# Side-chain swaps in a minibinder against HemS

The target was the bacterial hemin transport protein HemS.

Target sequence: MLKVVNVLEDASEKNIPIMVFVGNRGIIQIHTGNVKKTLWHQQWFNVMDPDFNLHLDVTKIAEAWIVKKPTEDGEVTAIEVFNKEGDFIVQFFGKRKPGIPELQEWKDLVAELEK

Starting binder sequence: QKSITVKELIEELEKLSSIPEARKVIEILKKVDPKSKVSDSAVIYLLVQIFIYFVLGVPVEFESIEVTDPNGNIIKLPKTGVKRVKKI

Co-folded model of the target and the binder:
Amino acid sequence: MLKVVNVLEDASEKNIPIMVFVGNRGIIQIHTGNVKKTLWHQQWFNVMDPDFNLHLDVTKIAEAWIVKKPTEDGEVTAIEVFNKEGDFIVQFFGKRKPGIPELQEWKDLVAELEK
Amino acid sequence: QKSITVKELIEELEKLSSIPEARKVIEILKKVDPKSKVSDSAVIYLLVQIFIYFVLGVPVEFESIEVTDPNGNIIKLPKTGVKRVKKI
């Protein structure tokens, strides 16, 4: 499903900074920032920024969900991505920190996929 | 497929109990038989959510996390305030 990639490409094009969460039993990695350079190699979607590499095998994506989560700063929107076994692959938010509402640009970008 | 018991997961989360959302997850887990099994993927997802809270202040919310009780029955943990809006 390419809609996850479309979100990342659109956020990159519109200079909407994001947060990316990946992990396993031993480590959780969090990236914050704009996505600047993207390219495809076979089934791999790649972010090739100077300080951030992300390499996503799109053939492993089975489900991706738009998820709304309540916070003290208003509702925030996540994209949660899973493989066909239900294993967590990656989660995205628009860039934020406690005390401020979700970026309107991120909210609007994801709202286009809700239609 | 690797799994741990609910008891073992609670013990791991107790090490994070200074984080309010880890305590929230512990209280939910205490509602099921401690011998129930939790998949590795569910543990990873819960850990990621706890650290999302720690970094972003987003509460731990989930809709569909399953455990397998000692008899092999699949039990869903109570839903929280999360809303799955659309599959994409």
């Amino acid at each position: 499903m390419l809609k996850v990639v479309n979100v990342l490409e659109d956020a990159s094009e519109k200079n909407i900074p994001i947060m990316v969460f990946v992990g396993n039993r031993g480590i959780i990695q969090i990236h914050t920032g704009n996505v600047k350079k993207t390219l495809w190699h076979q089934q791999w979607f790649n972010v090739m920024d100077p300080d951030f590499n992300l390499h996503l095998d799109v053939t492993k994506i089975a489900e991706a969900w738009i998820v709304k989560k309540p916070t003290e700063d208003g509702e925030v929107t996540a994209i949660e991505v899973f493989n066909k076994e239900g294993d967590f692959i990656v989660q995205f938010f628009g860039k934020r920190k406690p005390g401020i509402p979700e970026l309107q640009e991120w909210k609007d970008l994801v709202a286009e996929l809700e239609k | 497929q690797k799994s741990i018991t609910v008891k073992e997961l609670i013990e791991e989360l107790e090490k994070l109990s200074s984080i309010p959302e880890a305590r929230k997850v512990i209280e939910i887990l205490k509602k099921v038989d401690p011998k129930s099994k939790v998949s590795d993927s569910a543990v990873i997802y819960l850990l990621v959510q706890i650290f999302i809270y720690f970094v972003l202040g987003v509460p731990v919310e989930f809709e569909s996390i399953e455990v397998t009780d000692p008899n092999g029955n699949i039990i869903k943990l109570p839903k929280t305030g999360v809303k799955r809006v659309k599959k994409i």

All structures and binding outcomes described here were computed by a model, and none was measured.

## The interface helix and its neighbouring loop

The first step made two swaps in the binder, L to N at position 56 and V to T at position 58, which together were predicted to boost binding. At the end of the binder's third helix, L56 had rested on target M19, F21 and F93. N56 kept M19 and a backbone hydrogen bond to target R96, and also leaned on that arginine. In the following loop, T58 retained target K69 and F93, let go of T71 and V76, and hydrogen-bonded to R96. Polar groups may suit the surroundings of R96, although neither swap could be credited alone. Both entered the working design.

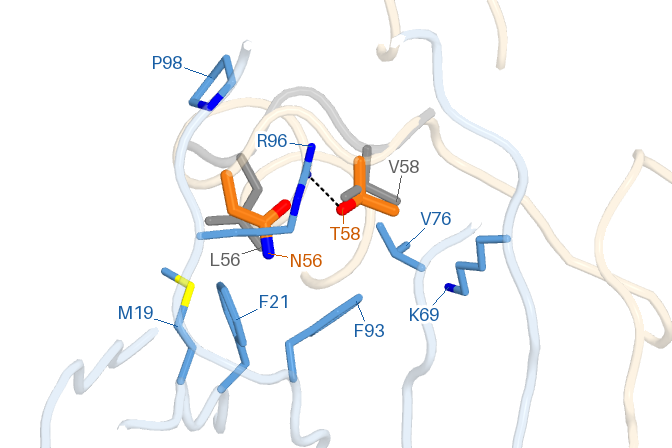
L to N at position 56 and V to T at position 58 near target M19, F93 and R96, with old side chains gray, new ones orange and target residues blue. Dashes in these pictures mark polar contacts in a single prediction; a bond that most other predictions lack is treated as absent in the text.

The second step combined F to N at position 51 with K to L at position 86, and was predicted to diminish binding greatly. On the helix, N51 still met target I28, but set an amide against a hydrocarbon side chain. On the binder's terminal strand, L86 kept the backbone pairing with target I66 while losing lysine's hydrogen bond to the backbone of target K115. Either change could have been costly, and neither was kept.

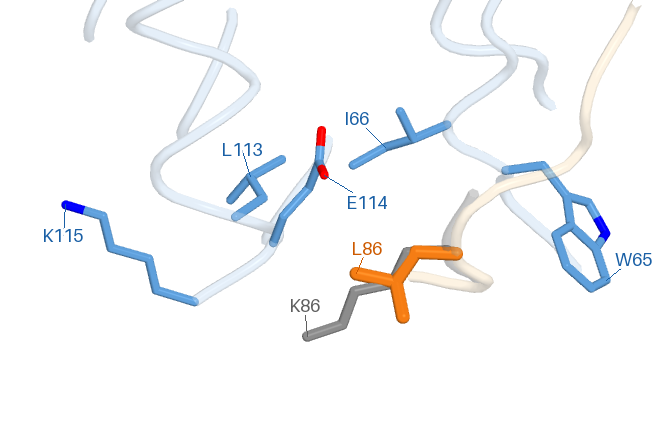
K to L at position 86, with target I66, E114 and K115.

Swapping E to D at position 61 was expected to help. The loop glutamate had lain against target K69 and P70, whereas the shorter aspartate made no lasting contact. Binder V55 reached target F21 and binder K86 bonded to the backbone of target E114, but hydrogen bonds from binder Q49 and T58 disappeared. These mixed changes did not explain the gain. D61 was carried forward.

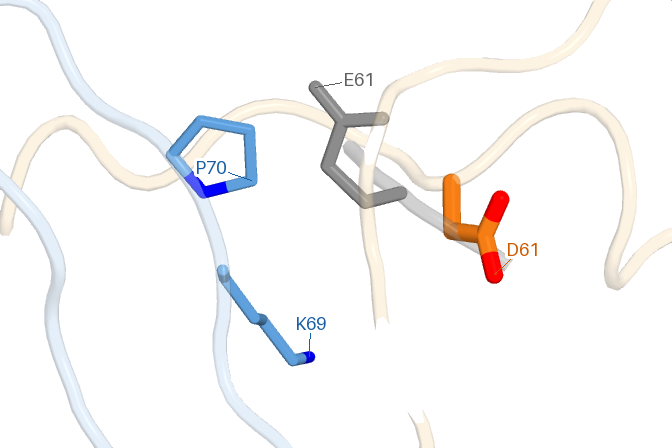
E to D at position 61, beside target K69 and P70.

Next came I to A at position 52, which was predicted to boost binding. From the helix, isoleucine had touched target F21, Q91 and F93, and alanine kept the aromatic partners while giving up Q91. A methyl group may have let the helix sit more comfortably against these rings than a branched side chain did. A52 joined the working design.

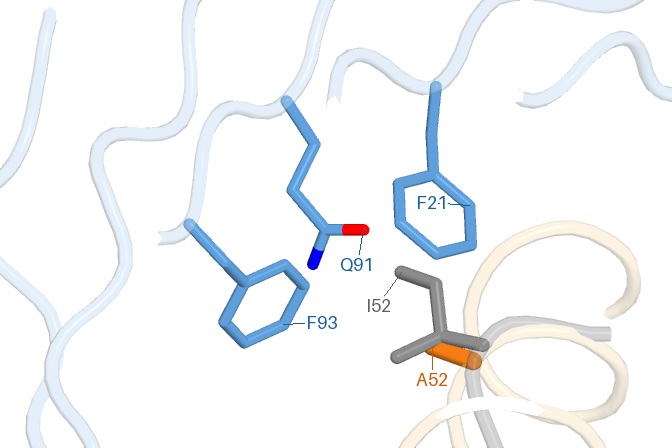
I to A at position 52, facing target F21, Q91 and F93.

## The terminal strand and the end of the helix

With K to R at position 83, predicted binding stayed about level. Arginine preserved the strand's backbone bond to target K68 and its salt bridge to target E75, as suited another long, positive side chain. Added packing against K68 brought no evident benefit, so lysine stayed.

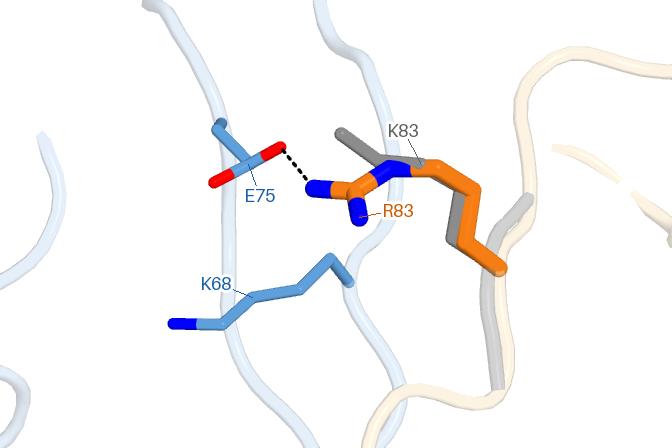
K to R at position 83, with target K68 and E75.

The sixth step paired V to Y at position 55 with V to L at position 85, and was expected neither to help nor to hurt. Y55 on the helix met target I30, as valine had. L85 on the strand kept the backbone bond to target I66 and the contact with target K68. Neither larger side chain found a new partner, and both valines remained.

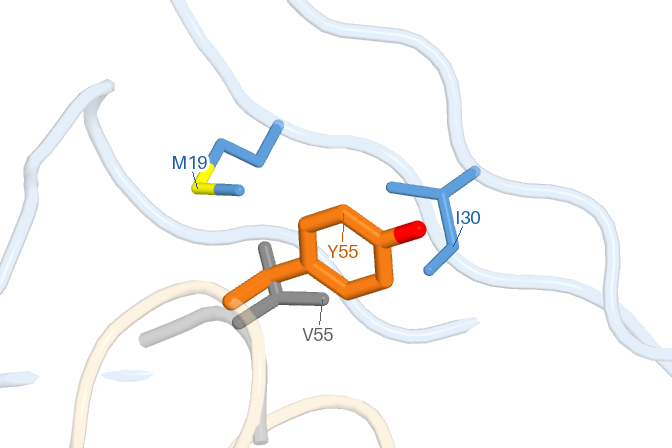
V to Y at position 55, near target M19 and I30.

Exchanging K to M at position 86 made little difference to predicted binding. Methionine gave up hydrogen bonds to the backbone of target E114 and K115, but lay against I66 and E114 and maintained the strand pairing. The lysine's charge therefore seemed dispensable. This cast suspicion on N51 in the second step, although leucine need not behave like methionine. The swap was not adopted.

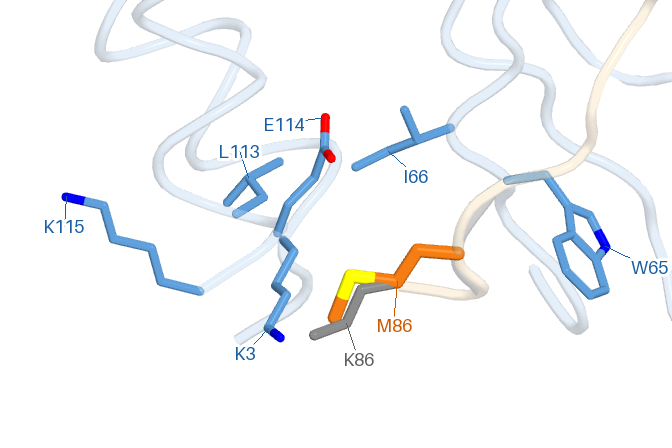
K to M at position 86, among target I66, E114 and K115.

A swap of T to N at position 58 was predicted to leave binding much as it was. In the working design, threonine touched target K69, V76 and F93. Asparagine kept only F93 of these and hydrogen-bonded to target R96, while binder N56 lost a hydrogen bond to the same arginine. The exchange of partners may have cancelled out, and T58 was retained.

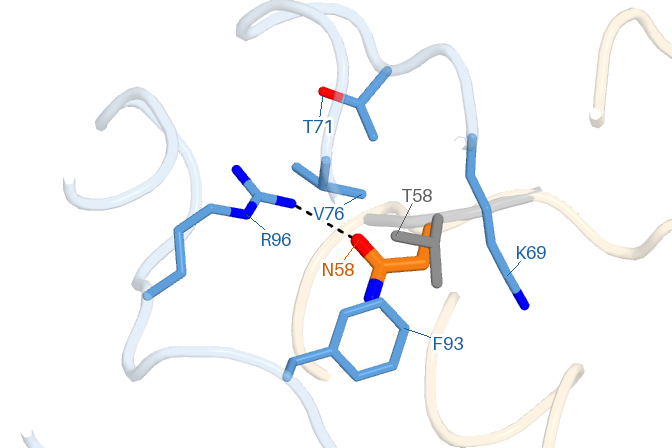
T to N at position 58, with target K69, V76, F93 and R96.

The ninth step, R to E at position 84, was expected to hurt severely. Arginine had stretched across target W65 and V67 and formed a salt bridge with target E80. Glutamate instead paired with target K68, through both backbone and charge, and came close to the negative E114 of the target. Binder V85 also lost its backbone bond to target I66. The reversed charge had probably driven this residue away from E80 and displaced the strand. The working design kept R84.

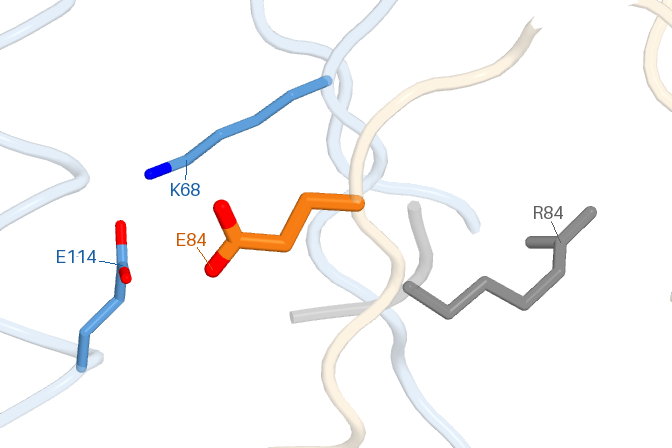
R to E at position 84, with target K68 and E114 and the old binder overlaid on the new pose.

Predicted binding hardly moved after K to Y at position 87. Lysine had rested on target E63 and W65. Tyrosine touched target K3, V4, A64, W65, I66 and L113 and made a backbone bond to A64, largely the site held by binder I88 in the working design. Binder K86 meanwhile lost its pairing with target I66. The new packing may have offset a disturbed strand, and the swap was set aside.

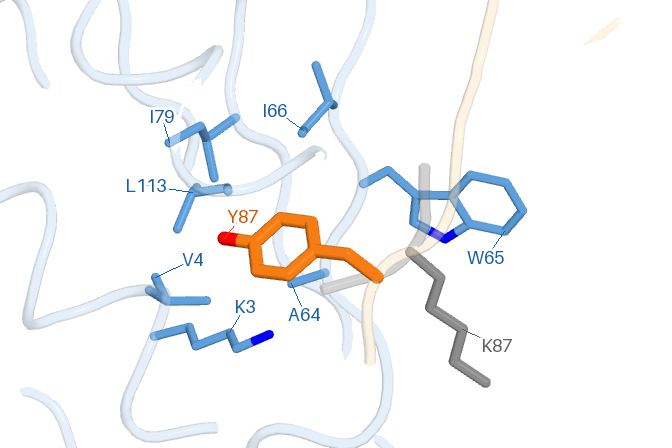
K to Y at position 87, among target K3, A64, W65, I66 and L113.

## Hydrophobic patches and their charged borders

Changing A to M at position 52 was predicted to diminish binding. Methionine reached the same target rings, F21 and F93, and gained nothing for its length. Since both isoleucine and methionine fared worse than alanine, limited room beneath the helix was the simplest inference. Alanine stayed.

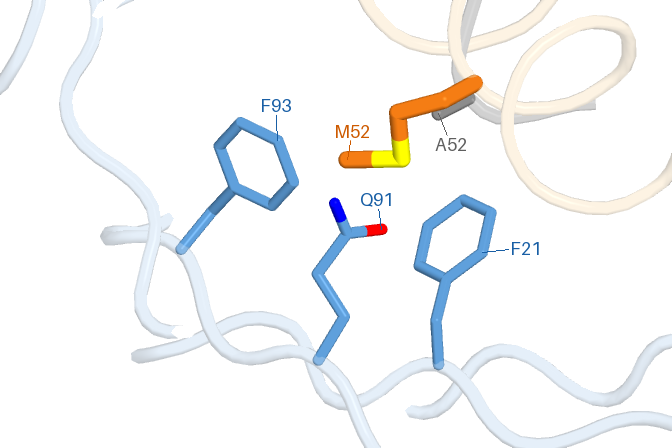
A to M at position 52, facing target F21, Q91 and F93.

At the binder's C-terminus, I to L at position 88 was expected to be neutral. Leucine reproduced the contacts with target K3, A64, I66, I79 and L113, along with the backbone bond to A64. This mostly hydrophobic site appeared to accept either branching pattern, and isoleucine was left in place.

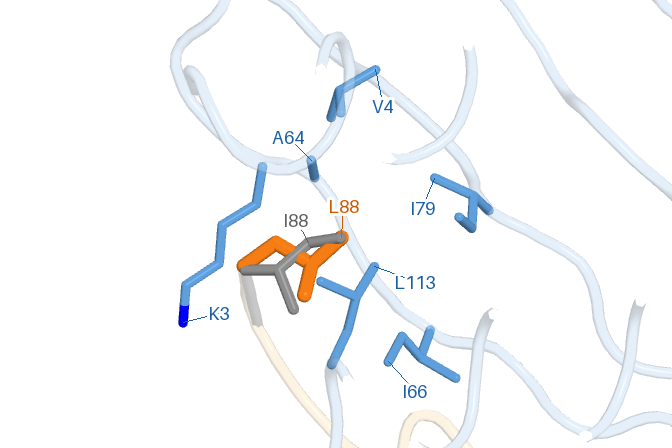
I to L at position 88, with target K3, A64, I66, I79 and L113.

The thirteenth step, F to A at position 51, produced no clear change in predicted binding. Alanine still touched target I28, so the ring seemed unnecessary. If N51 had contributed to the decline in the second step, its polarity or poorer fit to a helix was a likelier cause than its size. F51 remained in the working design.

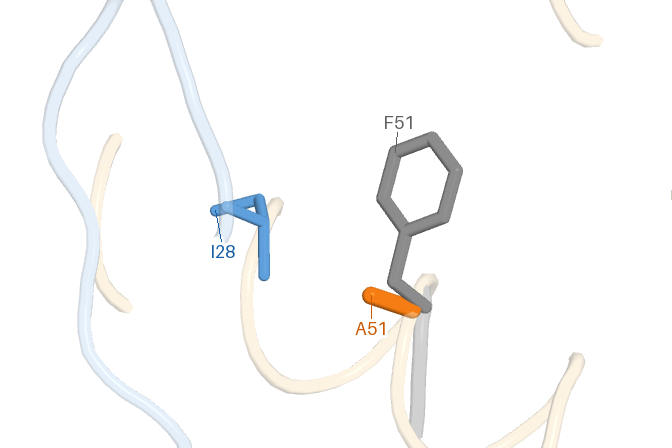
F to A at position 51, beside target I28.

Binding was predicted to hold steady with K to R at position 87. Arginine lay on target E63 and W65, as lysine had, and added a salt bridge to E63. Such a pair may yield little where water competes for both charges. The swap was not carried forward.

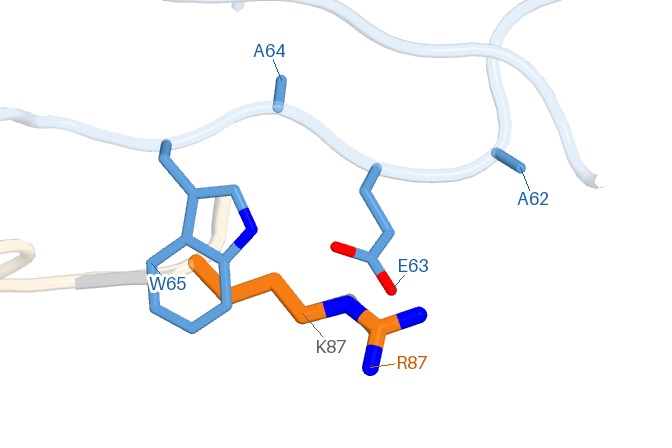
K to R at position 87, near target E63 and W65.

Toward the start of the helix, V to A at position 43 was expected to have little effect. Both residues touched target R25, which suggested that valine's extra methyl groups added little against this flexible, charged side chain. The working design was unchanged.

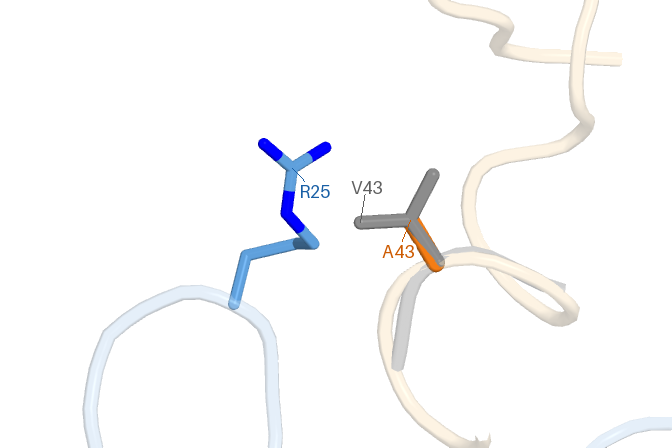
V to A at position 43, next to target R25.

Together, V to W at position 55 and P to V at position 59 were expected to hurt. W55 still met target I30 and V59 still met target P70, so the contacts offered no clear explanation. Tryptophan may have been too bulky, even though tyrosine had been tolerated, or removing proline may have loosened the loop. Both swaps were discarded.

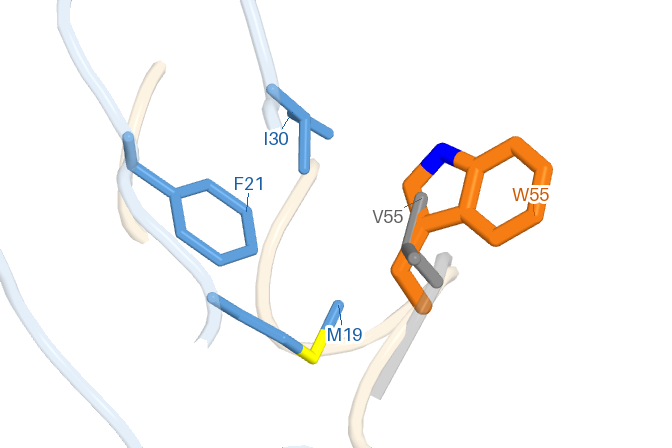
V to W at position 55, with target M19, F21 and I30.

## The interface as a whole

The best design carried L to N at position 56, V to T at position 58, E to D at position 61 and I to A at position 52. Together these swaps were predicted to boost binding greatly over the start, and the interface was modelled with confidence.

Final binder sequence: QKSITVKELIEELEKLSSIPEARKVIEILKKVDPKSKVSDSAVIYLLVQIFAYFVNGTPVDFESIEVTDPNGNIIKLPKTGVKRVKKI

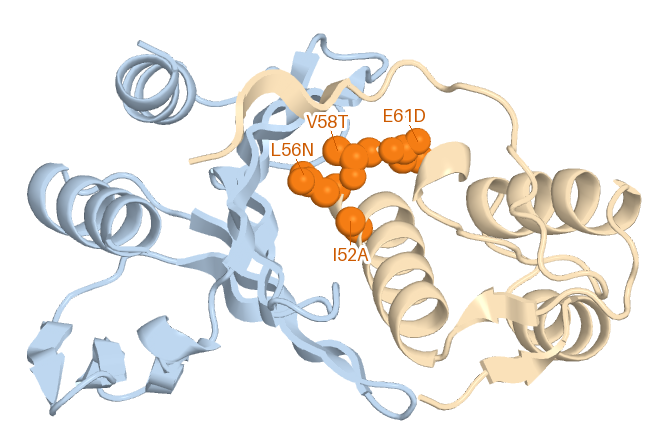
The whole final complex, with the target pale blue, the binder pale orange and the side chains that differ from the start as orange spheres.

The predictions favored a binder that held HemS with a helix and a strand. On the helix, they preferred a small residue at position 52 against target F21 and F93. They also favored the polar pair N56 and T58 near target R96 and F93, and aspartate over glutamate at loop position 61. Alanine sufficed at positions 43 and 51. Binder D40, S41 and Y45 made polar contacts with target R25, D87 and E80, respectively, but were never varied.

On the strand, the favored arrangement paired the binder's backbone with target A64, I66 and K68, placed arginine at position 84 against target E80, and ended in a branched hydrophobic residue at position 88. Positions 83, 86 and 87 tolerated the single swaps tried. The predictions argued against a negative charge at position 84 and bulk at position 52, as well as the combinations of N51 with L86 and W55 with V59.